Redesign of a mini-protein binder against a LAGLIDADG homing endonuclease

The target is a LAGLIDADG homing endonuclease from Coccinellidae, possibly a single domain of it.

Target sequence: MYRYSILPRKTIFPFTLCHSHEAKKMKCNPVLVWAEWLDKTFQPASIVGKSKRAPKCVSVLFYHNGRCKDVSPVHIIYNHGNLLDACVTVKYNGSCHIAKVYGNNSPKFKGFPTRFYVRLERTKSFVHIPLRRVFLNNDQAKMMLLEKRNNSNI

Starting binder sequence: MTKEDKEFEKKFNKYVDAIEDIIENPSKYTEDERDEIYDDFILLVRYSYQVIDNKKLYKKLKKKLKKKEKKYPNYAYRYGKNLLKFFIDNL

The two are predicted to dock like this:
Amino acid sequence: MYRYSILPRKTIFPFTLCHSHEAKKMKCNPVLVWAEWLDKTFQPASIVGKSKRAPKCVSVLFYHNGRCKDVSPVHIIYNHGNLLDACVTVKYNGSCHIAKVYGNNSPKFKGFPTRFYVRLERTKSFVHIPLRRVFLNNDQAKMMLLEKRNNSNI
Amino acid sequence: MTKEDKEFEKKFNKYVDAIEDIIENPSKYTEDERDEIYDDFILLVRYSYQVIDNKKLYKKLKKKLKKKEKKYPNYAYRYGKNLLKFFIDNL
Repeated sequence: MYRYSILPRKTIFPFTLCHSHEAKKMKCNPVLVWAEWLDKTFQPASIVGKSKRAPKCVSVLFYHNGRCKDVSPVHIIYNHGNLLDACVTVKYNGSCHIAKVYGNNSPKFKGFPTRFYVRLERTKSFVHIPLRRVFLNNDQAKMMLLEKRNNSNI
Repeated sequence: MTKEDKEFEKKFNKYVDAIEDIIENPSKYTEDERDEIYDDFILLVRYSYQVIDNKKLYKKLKKKLKKKEKKYPNYAYRYGKNLLKFFIDNL
């Protein structure tokens, strides 16, 4: 529990290797995003490149199943990669639960959390959930995309 | 091979073996223990790109994961294989 709250996962990353300051390789390190999967849920993913087959799409690698898919940028949520304070869906004990994110292990890894600390909304219980078991249902994704549109007025 | 290459390969192989142990002995591990091993493997591979500049090594390890995935269909093996493919293509 303590390790999955707001504490960094210093011992899991090869942190000393990151201090080599090889900026070109850090620019290629994929940032966590939430991308539309075939079932219309938004699943944790990383952008791995531009798509050669579909030039208006990016190629993403999904955490929930290890597969690649070409996804239009309009079906990718960039600004909520770590999901702090978001309403999400989690797979826990064999079923899906609506939950609110209270923390994650992201700050040290610059937006790449592997564990989330969430409150299950039905029971008000707190649990730690691995990244691949967190997703956004259609309504949750729409709410986040709507918030992005409203916040893009600079 | 650099020192970093050898250290990465050693850790990589340790996790590949640990994932195999999970598959063959599922009752030995709790759900949290399995998830942690999978997460640590994925992070090891993902962050290797910051240090490893050795396409030949990545090709070797991708081939290993392809063989393991054929014998043991597994999400972490698939993820690692596809991530190494991306690194090979962009190194």

All structures and binding effects described here are computed estimates, and only experiment could confirm them.

1. The first design places proline in place of Tyr49, in the binder's second helix. In the parent sequence, here the starting binder, Tyr49 packs against Cys28 of the target. The computed verdict on this change is neutral for binding, and the parent sequence stays as it is. Pro49 still rests on the target's Cys28. Since either side chain can fill this contact, the tyrosine ring is probably not essential to it.

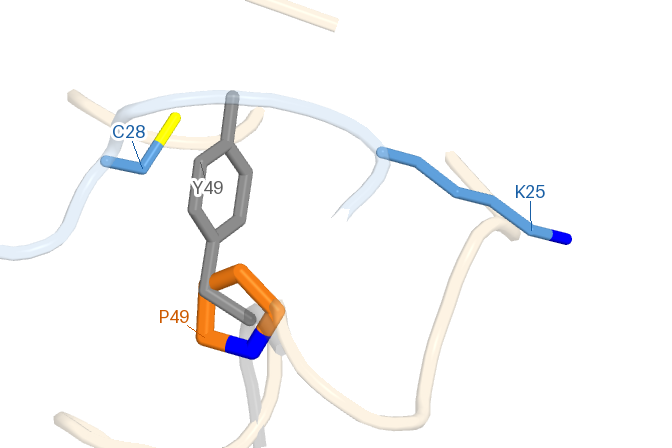
Close-up of proline in place of Tyr49, with the old side chain in gray, the new one in orange and the target's Lys25 and Cys28 in blue. In every panel, a dashed line is a polar contact in that particular model; the description keeps to bonds found in a majority of the models.

2. The second design places tyrosine in place of Phe86, in the binder's fourth helix. Phe86 packs against Val48 on a strand of the target. Applied to the parent sequence, the change is predicted to favor binding, by a plain margin, and Tyr86 is carried forward. The new ring keeps the contact with the target's Val48, while the binder shifts slightly in its pose and its Glu31 no longer packs against the target's Arg133. Tyrosine adds a hydroxyl group to much the same aromatic surface, but no new contact accounts for the gain, which the model leaves unexplained.

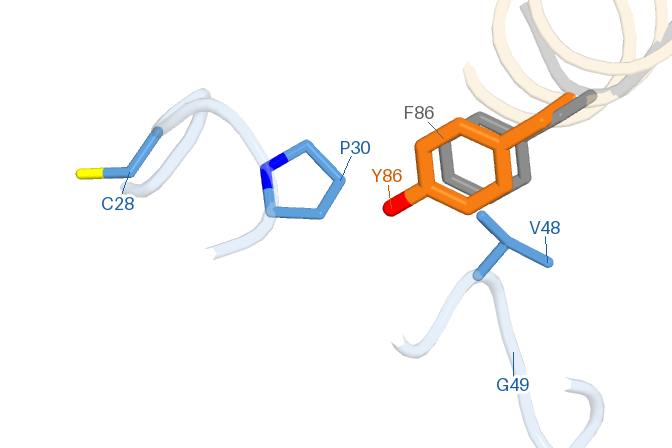
Close-up of tyrosine in place of Phe86, with the target's Cys28, Pro30, Val48 and Gly49.

3. The third design places histidine in place of Arg46, in the second helix. Arg46 reaches three parts of the target: its side chain hydrogen-bonds to the backbone of Pro30 and to Ser46, and it packs against Phe112. Introduce histidine here and what you get is a predicted improvement in binding, again a plain one, so His46 joins Tyr86 in the parent sequence. The histidine keeps the hydrogen bond to the target's Ser46 and packs against Pro30. Around it, the binder's Leu43 now packs on the target's Phe112, Tyr47 on Pro30, and Tyr79 hydrogen-bonds to Ser46. A likely reason is size: the shorter side chain may leave room for its neighbours to settle against the target.

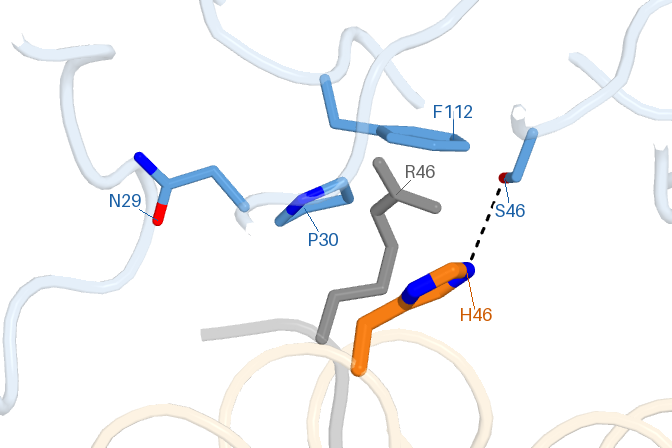
Close-up of histidine in place of Arg46, with the target's Asn29, Pro30, Ser46 and Phe112.

4. The next design places valine in place of Asn82, in the fourth helix. The side chain of Asn82 hydrogen-bonds to the backbone of the target's Gly66 and packs against Cys68. The predicted verdict is strongly destabilizing for binding, and the parent sequence keeps Asn82. Val82 packs on the target's Leu61 instead, and the pose shifts: the binder's Tyr86 and Phe87 gain contact with the target's Pro30, while Tyr47 loses it. Valine's side chain cannot form hydrogen bonds, so the lost bond to Gly66 is the probable cost, one that the added greasy contacts do not appear to repay.

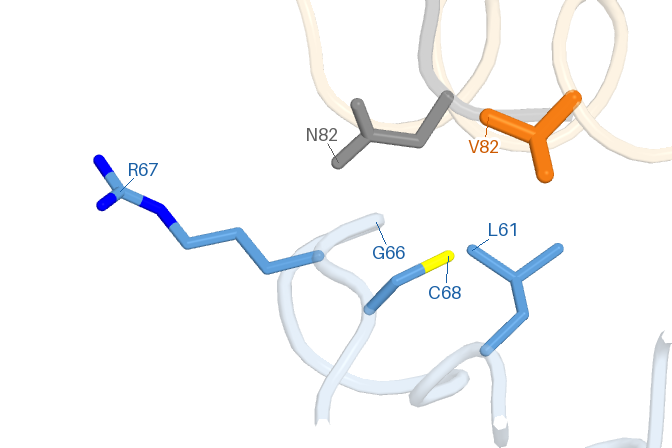
Close-up of valine in place of Asn82, with the target's Leu61, Gly66, Arg67 and Cys68.

5. Here tyrosine is placed in place of Asp35, in the second helix. Asp35 forms salt bridges with Arg132 and Arg133 of the target and packs against Pro130. Applied to the parent sequence, the change is computed to be binding-neutral, and Asp35 is retained. Tyr35 gives up both salt bridges but packs on the target's Arg132. The pose shifts, bringing the binder's Lys11, Tyr15 and Glu33 into contact with the target's Thr11, Leu7 and Arg3, while the binder's Tyr75 loses its hydrogen bond to Arg132. An aromatic ring can pack favorably against an arginine, which may offset much of the lost charge pairing.

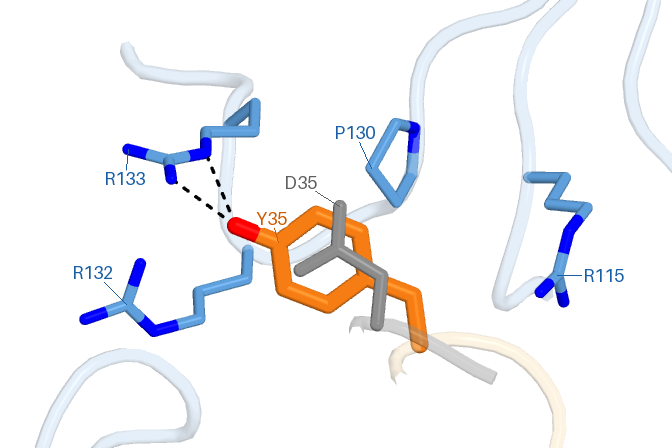
Close-up of tyrosine in place of Asp35, with the target's Arg115, Pro130, Arg132 and Arg133.

6. This design combines three changes: proline in place of Glu7 in the first helix, arginine in place of Tyr49, and aspartate in place of Arg78 in the fourth helix. Glu7 has no lasting contact with the target. Tyr49 packs on the target's Lys27 and Cys28. Arg78 hydrogen-bonds through its side chain to the backbone of Asn65 and packs on Gly66 and Arg67, despite sharing a positive charge with Arg67. Introduce all three and what you get is a large predicted decline in binding, so none is kept. Pro7 still makes no lasting contact, Arg49 keeps only Cys28, and Asp78 has only marginal contact with the target's Asn65, Gly66 and Arg67. The binder's Tyr75 also loses its packing on Asn65. Aspartate is much shorter than arginine, which may explain the lost reach at position 78, but the design cannot show which change does the damage.

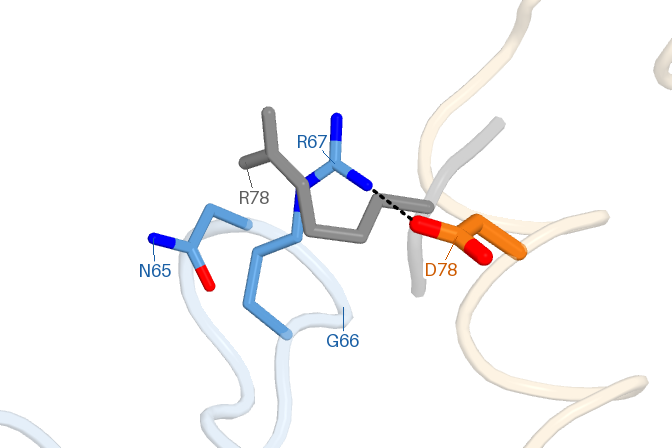
Close-up of aspartate in place of Arg78, with the target's Asn65, Gly66 and Arg67.

7. This design returns to position 35, with methionine in place of Asp35. The residue replaced is the same aspartate, paired with the target's Arg132 and Arg133 and packed on Pro130. The modelled verdict is strongly destabilizing for binding, and Asp35 stays in the parent sequence. Met35 packs on the target's Arg132, as Tyr35 does, and the shifted pose adds a backbone hydrogen bond from the binder's Tyr49 to the target's Lys27 and packing of Gln50 on Asn29. Methionine has neither the negative charge of aspartate nor the aromatic ring of tyrosine, so it probably offers the arginine little in return.

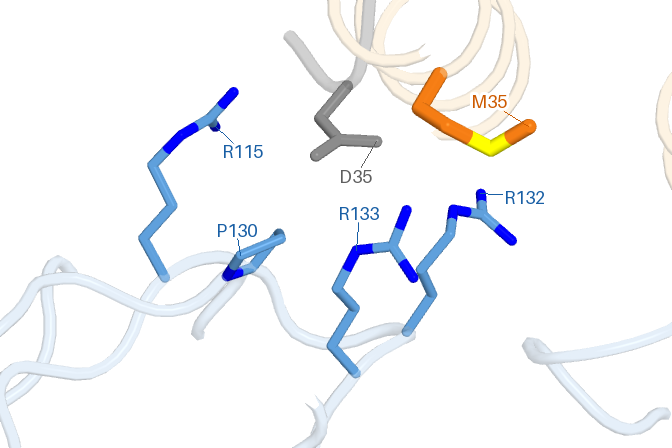
Close-up of methionine in place of Asp35, with the target's Arg115, Pro130, Arg132 and Arg133.

8. Three changes come together here: leucine in place of Lys11 in the first helix, glutamate in place of Ser27 in a loop, and glutamine in place of Leu43 in the second helix. Lys11 and Ser27 have no lasting contact with the target, while Leu43 packs on its Phe112 and Thr114. Applied to the parent sequence, the set is predicted to favor binding, by a plain margin, and all three changes are carried forward. Leu11 and Glu27 remain without lasting contacts. Gln43 packs on the target's Phe109, Phe112 and Thr114, and its side chain hydrogen-bonds to the backbone of Phe112. In the shifted pose the binder's Asp40 forms a salt bridge with Lys108 and Leu44 packs on Phe109, although Tyr47 leaves Pro30. Glutamine can pack and hydrogen-bond at once, which may help, but the gain belongs to the set.

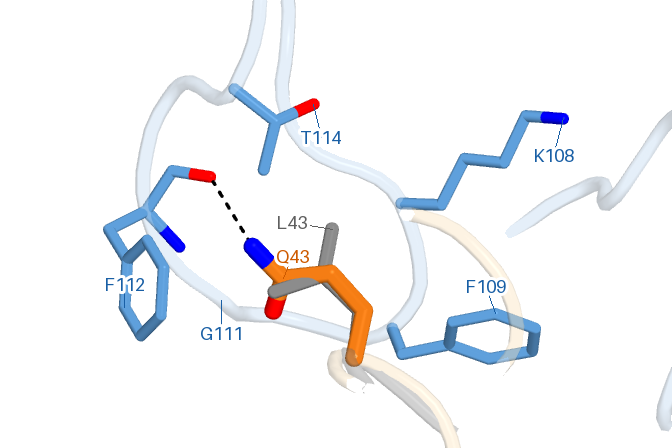
Close-up of glutamine in place of Leu43, the old binder laid onto the new pose, with the target's Lys108, Phe109, Gly111, Phe112 and Thr114.

9. This design places tyrosine in place of Ala18, in the first helix, where the alanine has no lasting contact with the target. Introduce tyrosine and what you get is no predicted shift in binding, and Ala18 is retained. Tyr18 makes no lasting contact either. Elsewhere, contacts are exchanged: the binder's His46 gains a backbone hydrogen bond to the target's Asn29, Tyr49 packs on Cys28 and Tyr86 on Pro30, while Tyr47 loses Leu17 and Gln50 its hydrogen bond to Asn29. The larger side chain apparently finds nothing to hold here.

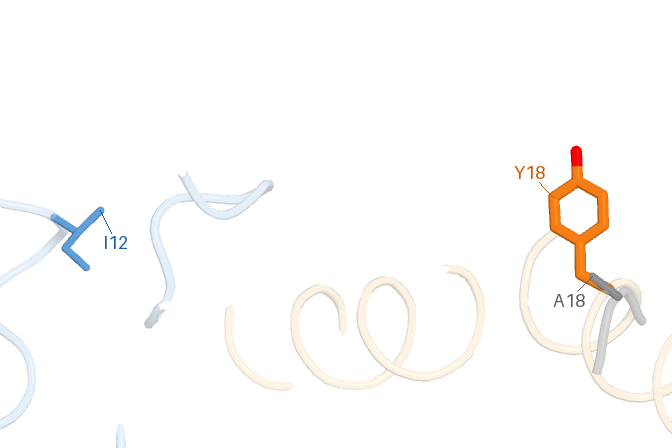
Close-up of tyrosine in place of Ala18, with the target's Ile12.

10. Leucine is now placed in place of Tyr29, in a loop of the binder. Tyr29 has no lasting contact with the target. The computed verdict is neutral for binding, and the parent sequence keeps Tyr29. Leu29 packs on the target's Tyr4, but the binder's Tyr47 loses its packing on Leu17, and Tyr49 and Ile52 lose their backbone hydrogen bonds to Lys27. The new greasy contact may simply be balanced by these losses.

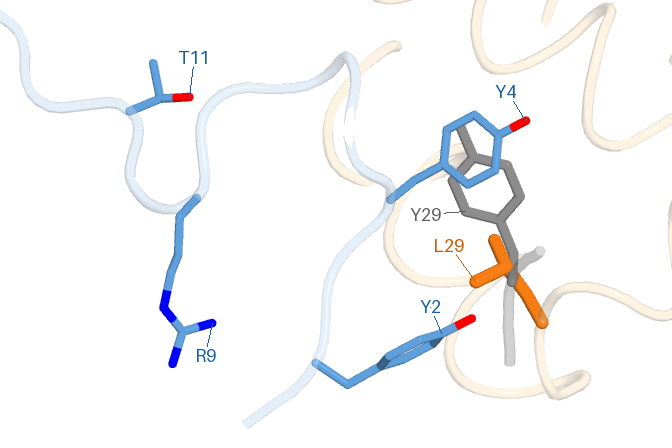
Close-up of leucine in place of Tyr29, with the target's Tyr2, Tyr4, Arg9 and Thr11.

11. Position 86 is revisited with histidine in place of Tyr86, which packs on the target's Val48. Applied to the parent sequence, the change is expected to be binding-neutral, and Tyr86 stays. His86 also packs on Val48, and the binder's Asp32 gains a backbone hydrogen bond to the target's Arg115. Both side chains are aromatic and carry a polar group, which may be why they are interchangeable here.

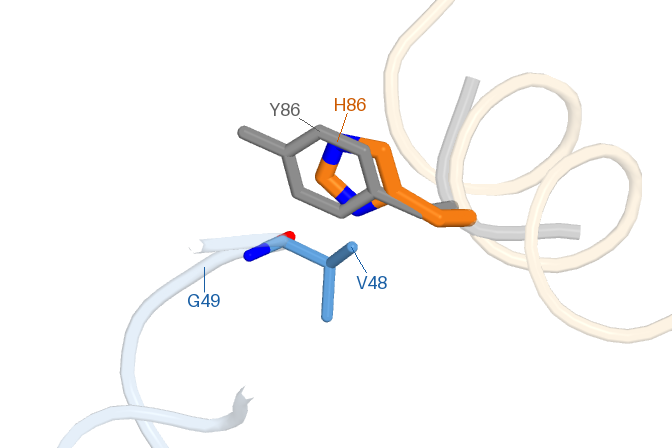
Close-up of histidine in place of Tyr86, with the target's Val48 and Gly49.

12. This design places glutamine in place of Leu11, the first-helix residue without a lasting target contact. Introduce glutamine and what you get is no predicted shift in binding, so Leu11 remains. Gln11 does hydrogen-bond through its side chain to the backbone of the target's Pro14. A single polar contact of this kind may do little more than replace one with water.

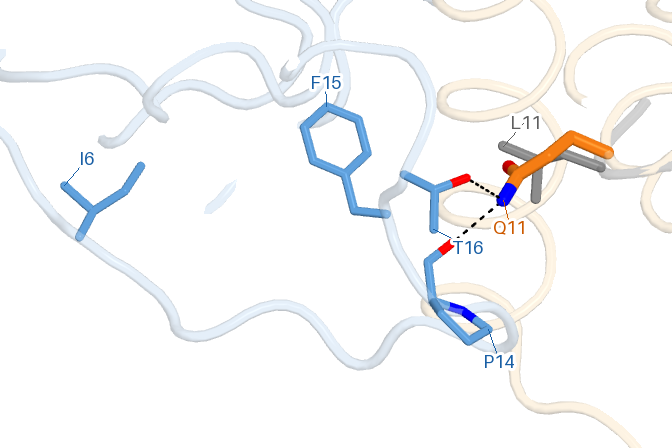
Close-up of glutamine in place of Leu11, with the target's Ile6, Pro14, Phe15 and Thr16.

13. Tyrosine is placed in place of Lys28, a loop residue with no lasting contact with the target. The modelled verdict is neutral for binding, and Lys28 is retained. Tyr28 only grazes the target's Met1, and in the shifted pose the binder's Asp21 forms a salt bridge with Arg3. Why that added charge pair brings no predicted benefit is not clear from the contacts.

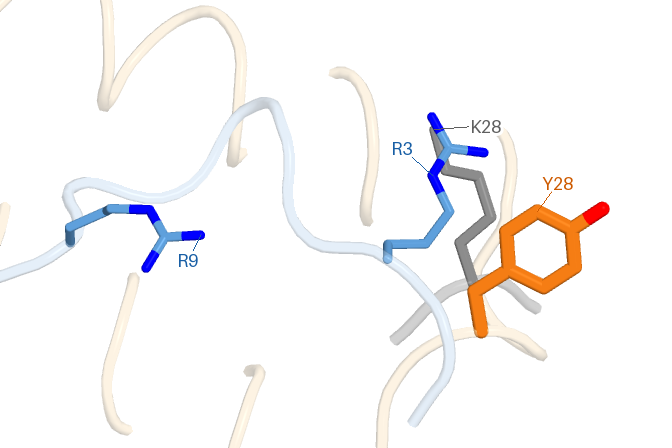
Close-up of tyrosine in place of Lys28, with the target's Arg3 and Arg9.

14. This design places lysine in place of Tyr47, in the second helix. Tyr47 packs on Leu17 and Phe109 of the target. Applied to the parent sequence, the change is predicted to disfavor binding, by a plain margin, and Tyr47 is kept. Lys47 packs on the target's Phe13 instead. The pose shifts, the binder's Asp40 loses both its packing and its salt bridge with Lys108, and Gln43 leaves Phe109, while Tyr15 gains contact with Leu7. A charged lysine is probably a poor substitute for an aromatic ring against the greasy Leu17 and Phe109.

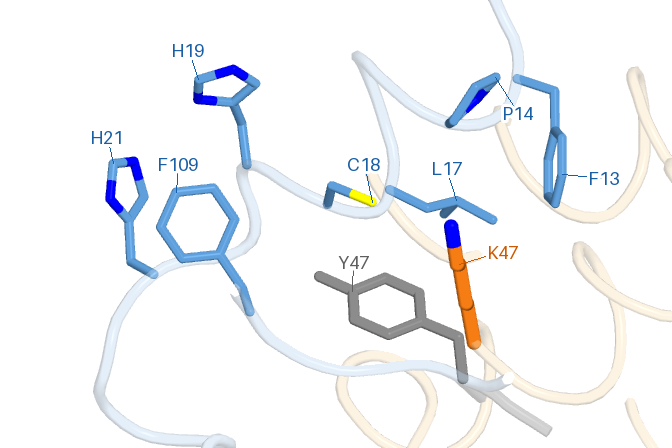
Close-up of lysine in place of Tyr47, with the target's Phe13, Pro14, Leu17, Cys18, His19, His21 and Phe109.

15. Three changes are combined: glutamine in place of Lys28, valine in place of Gln43, and leucine in place of Ile52, a loop residue. Lys28 has no lasting target contact. Gln43 packs on the target's Phe109, Phe112 and Thr114 and hydrogen-bonds to the backbone of Phe112, and Ile52 makes a backbone hydrogen bond to Lys27. Introduce the set and what you get is a plain predicted decline in binding, so none is kept. Gln28 packs on the target's Met1, Leu52 keeps its backbone bond, and Val43 keeps only Phe109. The binder's Asp40 loses Lys108 and Leu44 loses Phe109, despite new contacts from Glu31, Gln50 and Leu91 to the target's Arg133, Asn29 and Lys27. Valine cannot replace glutamine's side-chain hydrogen bond, a plausible part of the cost, though the three changes are not separated.

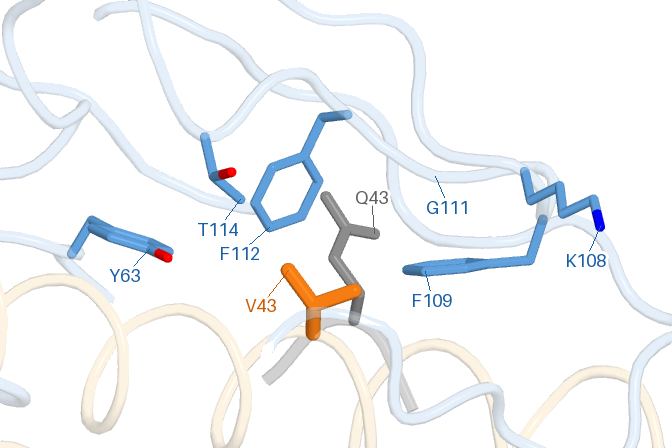
Close-up of valine in place of Gln43, with the target's Tyr63, Lys108, Phe109, Gly111, Phe112 and Thr114.

The best design overall is therefore the parent sequence that stands after design 8. It carries Leu11, Glu27, Gln43, His46 and Tyr86, and its predicted binding is far better than that of the starting binder.

Final binder sequence: MTKEDKEFEKLFNKYVDAIEDIIENPEKYTEDERDEIYDDFIQLVHYSYQVIDNKKLYKKLKKKLKKKEKKYPNYAYRYGKNLLKYFIDNL

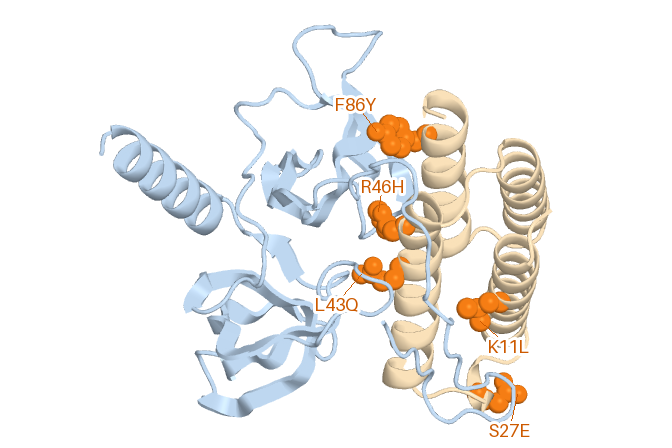
The whole final complex, with the target in pale blue, the binder in pale orange and the side chains that differ from the start as orange spheres.

What this target wants from a binder, as far as the predictions go, is a second and a fourth helix that each match their own stretch of surface. On the second helix, position 35 faces the target's Arg132 and Arg133. The predictions favor aspartate there, tolerate tyrosine and strongly disfavor methionine. Glu31, Asp32 and Asp40 also pair with basic target residues in the final model, but were never varied. Position 47 favors an aromatic ring over lysine beside Leu17 and Phe109, and position 46 favors histidine over arginine near Pro30 and Ser46. At position 43, glutamine appears in a set that gains and its loss in a set that declines, so the preference is suggestive, not isolated.

On the fourth helix, position 82 needs a side chain that can hydrogen-bond to the backbone of Gly66, and a purely greasy valine is best avoided. Position 86 favors tyrosine over phenylalanine against Val48, with histidine an equal alternative. Arg78 is worth keeping for its hold on Asn65, although its replacement was tested only alongside other changes.

Positions 11, 18, 28 and 29 tolerate the single changes tried, even where a new contact forms. Position 49 accepts proline in the starting binder, while arginine there was tested only within a damaging set. The broader lesson is that new contacts alone do not predict a gain: the predictions favor keeping the charge pairs, hydrogen bonds and aromatic packing that already fit the target.